# Mutating a minibinder against a Spy/CpxP family chaperone

The target is a Spy/CpxP family protein refolding chaperone from Comamonadaceae.

Target sequence: MNKLHKHLLAASLVAGLGLSAAFAQSPPAGGRHDPARHEQRIAKMQERHAQKLADLKAKLQIHAAQETAWNAWVAAMQPRARGQRPDLAAMTTPQRIDFMRARRAERAAAMDQRAEVTKSFYGVLSAAQQKVFDAETLRMGKGHRGHRGHHG

Starting binder, the first parent: GPFFILDLDFFFNDAIFEFLDENEDVDDEDVDEALDELYEAADDMKDDLLDVYEEEQADGEASAAARRRFRRSFRDFLRRAVDLVRRARRKRND

Here is the predicted structure of the unmutated complex.
Amino acid sequence: MNKLHKHLLAASLVAGLGLSAAFAQSPPAGGRHDPARHEQRIAKMQERHAQKLADLKAKLQIHAAQETAWNAWVAAMQPRARGQRPDLAAMTTPQRIDFMRARRAERAAAMDQRAEVTKSFYGVLSAAQQKVFDAETLRMGKGHRGHRGHHG
Amino acid sequence: GPFFILDLDFFFNDAIFEFLDENEDVDDEDVDEALDELYEAADDMKDDLLDVYEEEQADGEASAAARRRFRRSFRDFLRRAVDLVRRARRKRND
Repeated sequence: MNKLHKHLLAASLVAGLGLSAAFAQSPPAGGRHDPARHEQRIAKMQERHAQKLADLKAKLQIHAAQETAWNAWVAAMQPRARGQRPDLAAMTTPQRIDFMRARRAERAAAMDQRAEVTKSFYGVLSAAQQKVFDAETLRMGKGHRGHRGHHG
Repeated sequence: GPFFILDLDFFFNDAIFEFLDENEDVDDEDVDEALDELYEAADDMKDDLLDVYEEEQADGEASAAARRRFRRSFRDFLRRAVDLVRRARRKRND
């Protein structure tokens, strides 16, 4: 368990730092764009997220009496709207540093909120459902590598 | 504190949402290809991480093969994340 948690923590930190650093270096573009492409990209991200949650709901066999708690948990797990969108090219180095610190604080707060909502939802589950939740949240999104690479 | 894979998925989804908002005006298919590659790399990395976990639970430690696969897919995931950003940055300078 400790080795797995360290791997998960390292993966989360590196992925977050990599994308966060890229956001700091990617100034907003000016000019015309195709809003439909942006909407399609958002829809794809949301579809991937919704599929994982729908699979979990089915495996948990959520009862009617649990639907309200399920919906509250799903709402808390939605990808969060972006914070302030700066013109990074107009910022000094200290301003960019302060922006990145603020983004990190926002992410930490979102993680804390999601953790509390998850604990509340977990408490609504039966002991059998809790065992499924623990196993499935480790397995969420798992696909066999051969399955993907074997299409040739 | 330790995080389970659910937190990894939510952290990743938040980061992707932020990326898409910051690059709303980048229309190029090259970015869509890079996004798809990153999604696949993220899935592969998670699969390999879970294989390591399952072997640790079953045998007390993961095999060298499972650990090597995870290290490779983790490096590939990181490469794809950086590549996505670089492709979006190049297109923004058009």

Every structure and binding outcome here is a computed prediction, and none comes from an experiment.

## The first helix and the binder's tail

Binder Ala15 grazes the target's Leu19, Arg92 brushes its Ser26 and Pro27, and Asp94 has no lasting partner. Should Ala15 to Ile, Arg92 to Lys and Asp94 to Ser together weaken binding? No, it is predicted to stay about level, and the parent remains. Ile15 meets target Gly16, Leu19 and Arg107, and Lys92 meets Pro27, but losses elsewhere may offset this.

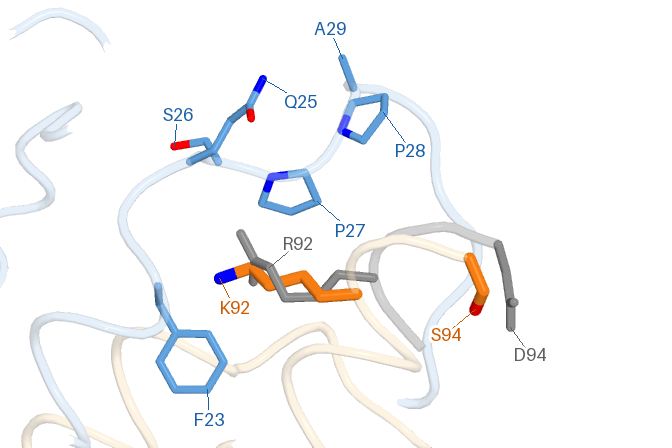
Arg92 to Lys and Asp94 to Ser near target Ser26 and Pro27, with old side chains gray, new ones orange and target residues blue. Here and below, any dashes link polar atoms that lie close in one sampled model; a bond that most other predictions lack is treated as absent in the text.

Binder Asp7 holds nothing on the target consistently. Does Asp7 to Gln hurt or help? Neither, by prediction. Gln7 hydrogen-bonds to the backbone of target Met111, but binder Leu6 stops leaning on target Thr137, perhaps an even trade.

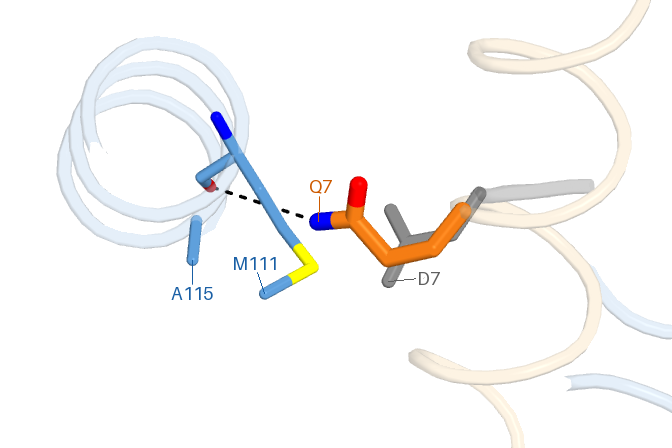
Asp7 to Gln beside target Met111 and Ala115.

## Around the binder's first loop

Binder Leu20 rests against target Arg41 and Ile42, Asp28's backbone bonds to Arg41, and Glu54 pairs with Arg139 and Lys142. Do Leu20 to Met, Asp28 to Glu and Glu54 to Asp improve binding? No, predicted binding worsens. Met20 adds target Met45 and Asp54 keeps its salt bridges, but Glu28 loses the backbone bond, one possible cause.

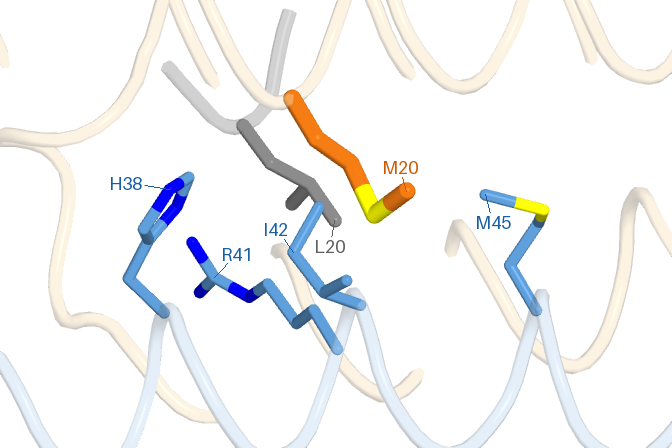
Leu20 to Met among target His38, Arg41, Ile42 and Met45.

Binder Phe19 touches target Phe23, Asp25 touches Ala29 and His33, and Asp32 forms salt bridges with Arg37 and Arg41. Are Phe19 to Met, Asp25 to Gln and Asp32 to Tyr enhancing, neutral or detrimental? Strongly detrimental, by prediction, and no reliable bound arrangement emerges. Removing acids from this basic patch may be responsible, though no mutation is isolated.

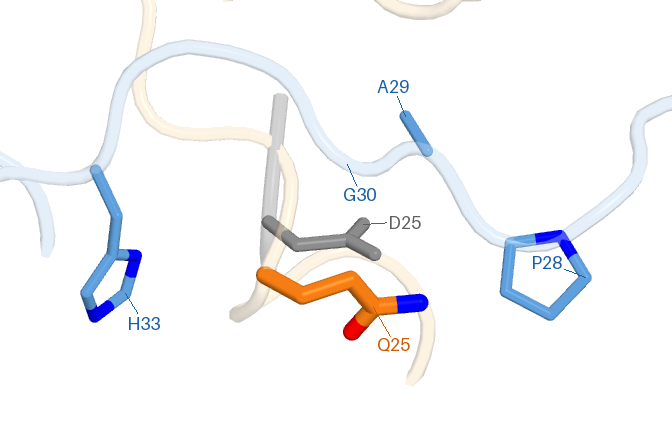
Asp25 to Gln near target Pro28, Ala29 and His33.

Binder Asp14 binds the target's Arg114 and Arg80 backbone, Leu20 lies against its Arg41 and Ile42, and Asp47 touches its Lys142. What is the likely effect of Asp14 to Ala, Leu20 to Phe and Asp47 to Ser? A large predicted loss, leaving the binder's placement uncertain. Alanine cannot make Asp14's salt bridge, and phenylalanine may crowd position 20; either could contribute.

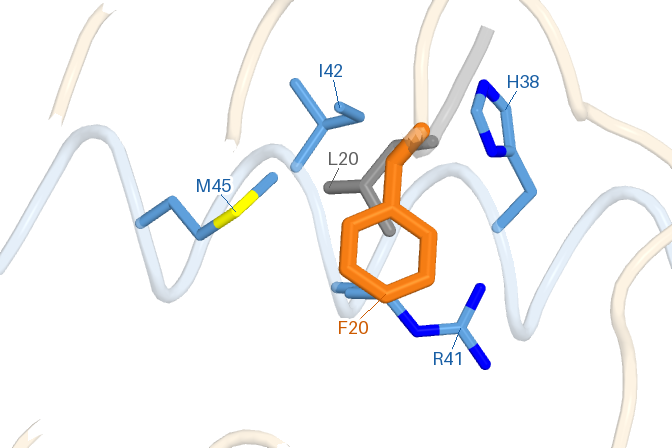
Leu20 to Phe beside target Arg41, Ile42 and Met45.

Binder Asp21 only skims target His38 and Arg85. Is binding better after Asp21 to Asn, or not? Better, the prediction says, and this design becomes the parent. Asn21 lightly touches target His38 and Ile42, which hardly explains the gain. A neutral amide may sit more comfortably among the binder's nearby acids.

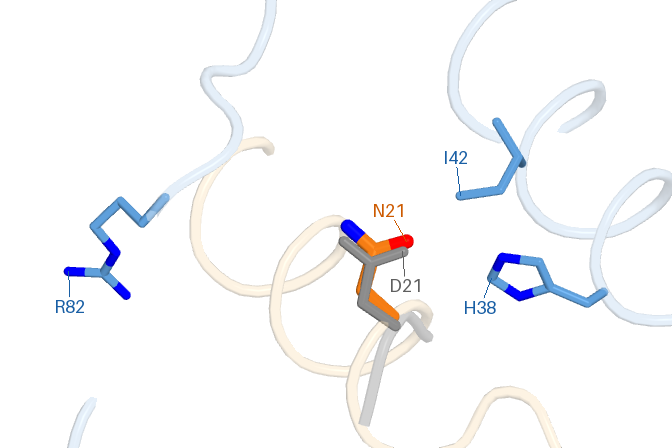
Asp21 to Asn near target His38, Ile42 and Arg82.

## Along the helical faces

Binder Glu40, in the second helix, has no regular target partner. Should Glu40 to Asp bind worse than the parent? No, about equally in the prediction, so Glu40 stays. The shorter acid also stays clear of the target, which probably explains the indifference.

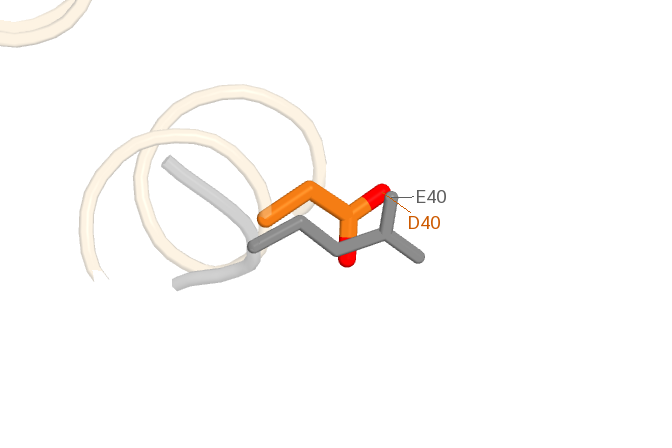
Glu40 to Asp, with no target residue near enough to draw.

Binder Phe10 sits against target His49, Met77 and Arg114, Leu50 against Leu138, and Val85 against Leu19. Do Phe10 to Leu, Leu50 to Ala and Val85 to Gln hurt or help? They help predicted binding, and all three enter the parent. The binder resettles: Leu10 exchanges target His49 for Met111, Ala50 meets Arg139, and Gln85 hydrogen-bonds to Ser20. Smaller side chains at 10 and 50 may ease the fit, but the credit cannot be divided.

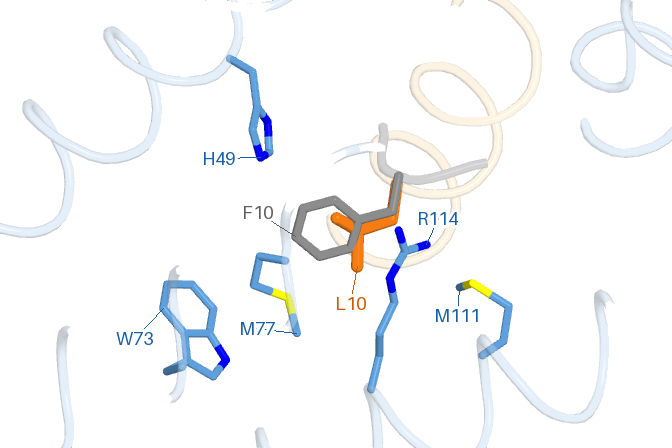
Phe10 to Leu among target His49, Met77, Met111 and Arg114.

Binder Tyr39 lies along target Arg48. Does Tyr39 to Lys improve binding? No, predicted binding is far worse. Lys39 still touches Arg48, but the binder moves and its Asp27 loses hydrogen bonds to target Asp34 and Arg37. Replacing an aromatic ring with a positive charge beside arginine probably brings repulsion.

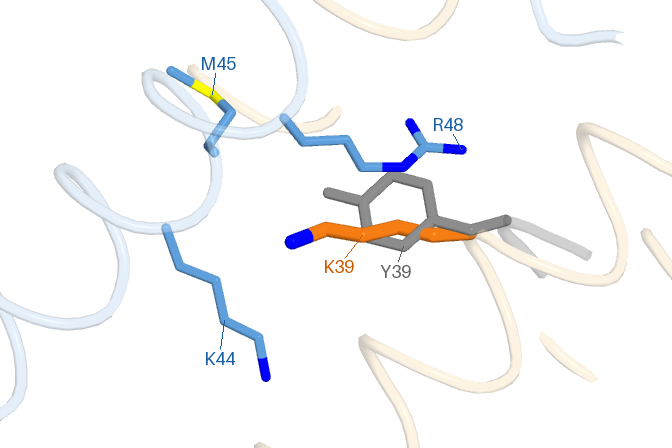
Tyr39 to Lys beside target Lys44, Met45 and Arg48.

## The loop and the patch around target Leu138

Binder Glu24, in the loop, touches target His33 and His38. Is Glu24 to Ala enhancing, neutral or detrimental? Neutral, as modelled, and the parent stands. Ala24 retains His38, suggesting that the acid contributes little.

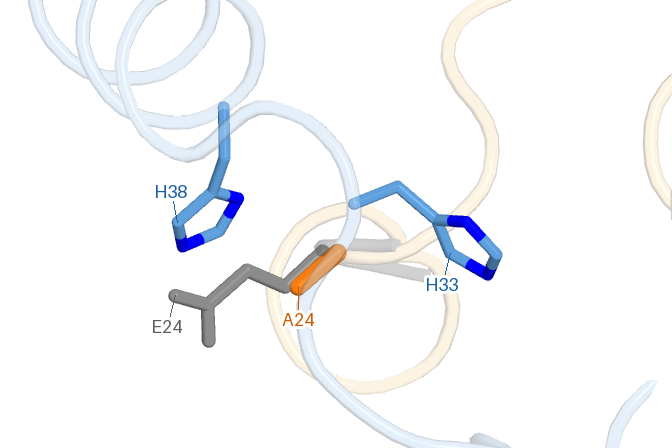
Glu24 to Ala near target His33 and His38.

Binder Leu6 contacts target Thr137 and Met140, with a backbone bond to Thr137. Phe19 now grazes the target's Leu17 and Ala21, and Asp51 pairs with its Arg139. What should follow from Leu6 to Met, Phe19 to Leu and Asp51 to Glu? A predicted loss in binding. In the repositioned binder, Met6 reaches target Trp73 and Leu19 meets Phe23, but the backbone bond and salt bridge disappear, possibly outweighing the added packing.

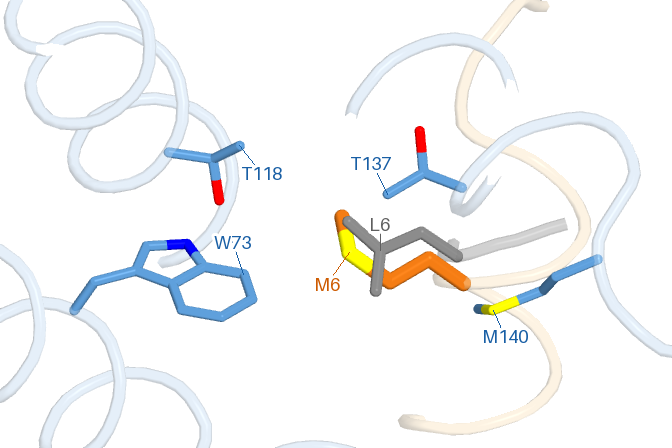
Leu6 to Met among target Trp73, Thr137 and Met140.

Binder Pro2 makes no persistent target contact. Is binding better after Pro2 to Gly? Not better; it is predicted to be essentially unchanged. Gly2 finds no partner either, so proline's rigidity seems unnecessary here.

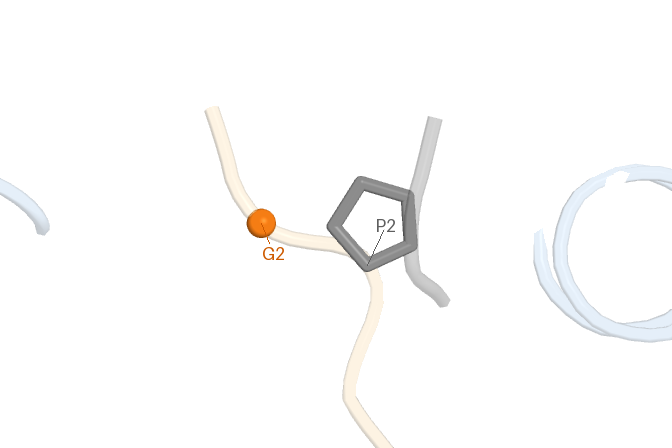
Pro2 to Gly, with the old binder laid onto the new pose and no target residue within drawing range.

Binder Glu54 forms a salt bridge with target Arg139. Should Glu54 to Ser weaken binding? No, the prediction is about the same, and Glu54 is retained. Ser54 only brushes Arg139, and as the binder moves, its Asp51 also lets go of that arginine. These charge pairs appear dispensable, perhaps because water competes for them.

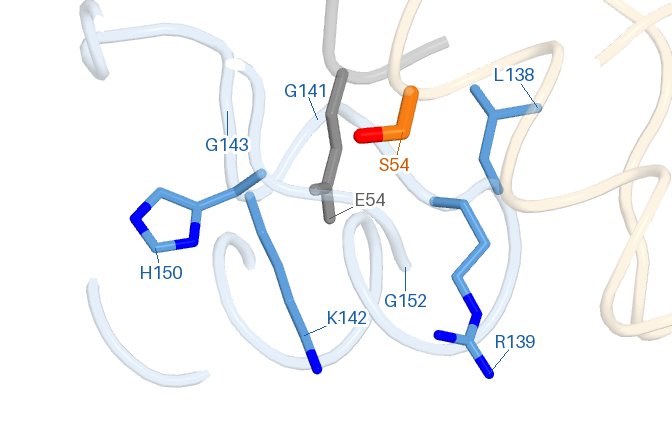
Glu54 to Ser near target Arg139, Gly141 and His150.

## Facing the target's arginines and their neighbours

Binder Asp43 pairs with target Arg48 and Lys52, while Asp48 and Phe70 lack stable partners. Do Asp43 to Glu, Asp48 to Glu and Phe70 to Trp hurt or help? Neither, by prediction, so none is kept. With the binder reseated, Glu43 holds only Lys52, Glu48 gains target Arg145, and Trp70 remains unengaged. One salt bridge may simply replace another.

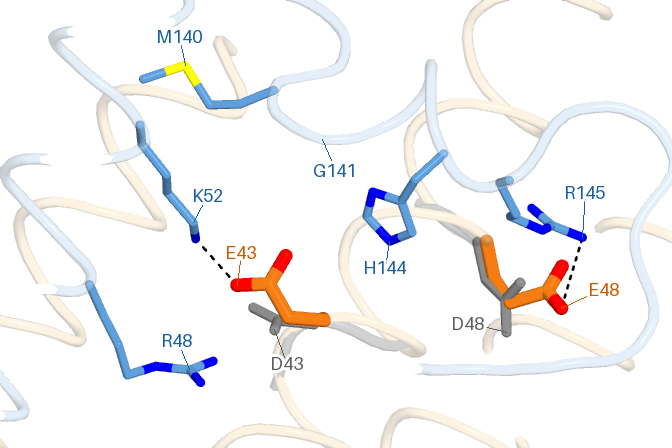
Asp43 to Glu and Asp48 to Glu near target Arg48, Lys52 and Arg145.

Binder Phe17 nestles against target Ile42, Met45, Pro79, Arg80 and Ala81. Does Phe17 to Leu improve binding? Yes, predicted binding improves, making this the parent. The binder adjusts its position, and Leu17 gives up Ile42 while keeping the rest. A smaller hydrophobic side chain may fit better between the target's helix and loop.

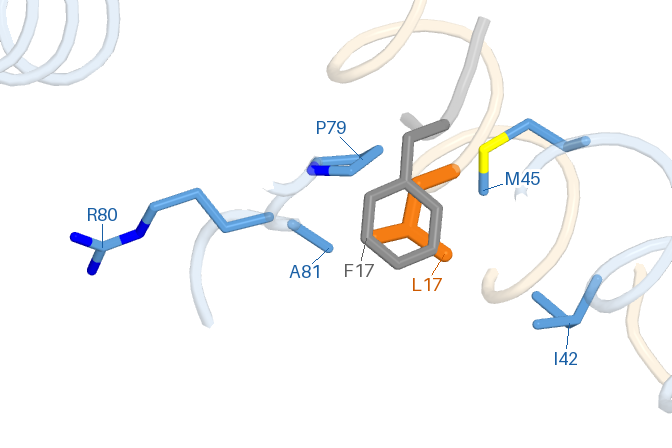
Phe17 to Leu among target Ile42, Met45, Pro79, Arg80 and Ala81.

Binder Glu18 touches target Ala81, bonds to Arg82's backbone, and pairs with Arg103 and Arg107. Is Glu18 to Asp enhancing, neutral or detrimental? Predicted to be neutral, so Glu18 stays. Asp18 loses Arg103 and some packing but keeps the backbone bond and Arg107, which apparently suffice.

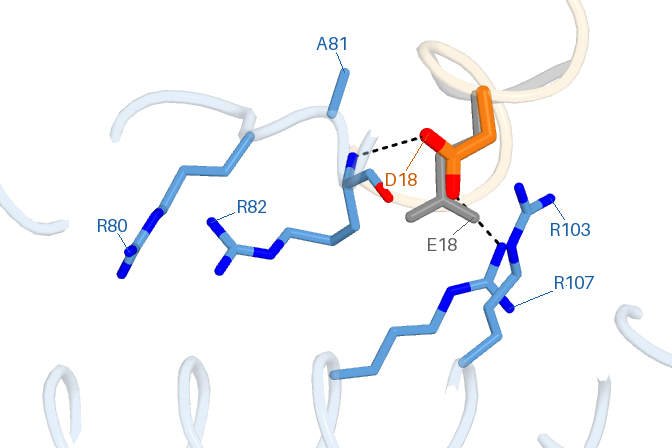
Glu18 to Asp near target Arg82, Arg103 and Arg107.

## What the target asks of a binder

The best design carries Phe10 to Leu, Phe17 to Leu, Asp21 to Asn, Leu50 to Ala and Val85 to Gln. It is predicted to bind far better than the start, through a confidently modelled interface.

Final binder: GPFFILDLDLFFNDAILEFLNENEDVDDEDVDEALDELYEAADDMKDDLADVYEEEQADGEASAAARRRFRRSFRDFLRRAVDLQRRARRKRND

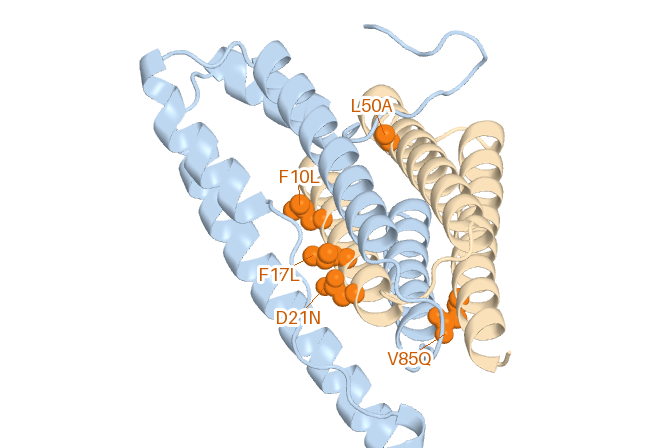
The whole final complex, with the target pale blue, the binder pale orange and side chains that differ from the start as orange spheres.

The predictions favor moderately sized hydrophobic side chains along the binder's first helix: Leu17 against the target's Met45 and Pro79 to Ala81, Leu10 against its Met77 and Met111, and Leu6 and Leu20 left in place. Among these, only Leu17 is tested alone. They also favor neutral Asn21, and Ala50 and Gln85 in company with Leu10.

The modelled interface pairs binder acids with target arginines: Asp14 with Arg114, Glu18 or Asp18 with Arg107, and Asp32 with Arg37 and Arg41. Backbone bonds from binder positions 26 to 28 hold the same Arg37 and Arg41, and aromatic Tyr39 covers target Arg48. Binder positions 2, 7, 24, 40 and 54 tolerate the substitutions tried.

The predictions argue most directly against lysine at binder position 39. They also caution against removing Asp14 or Asp32, enlarging Leu20, or trading backbone bonds for extra packing, although those warnings come from combined mutations.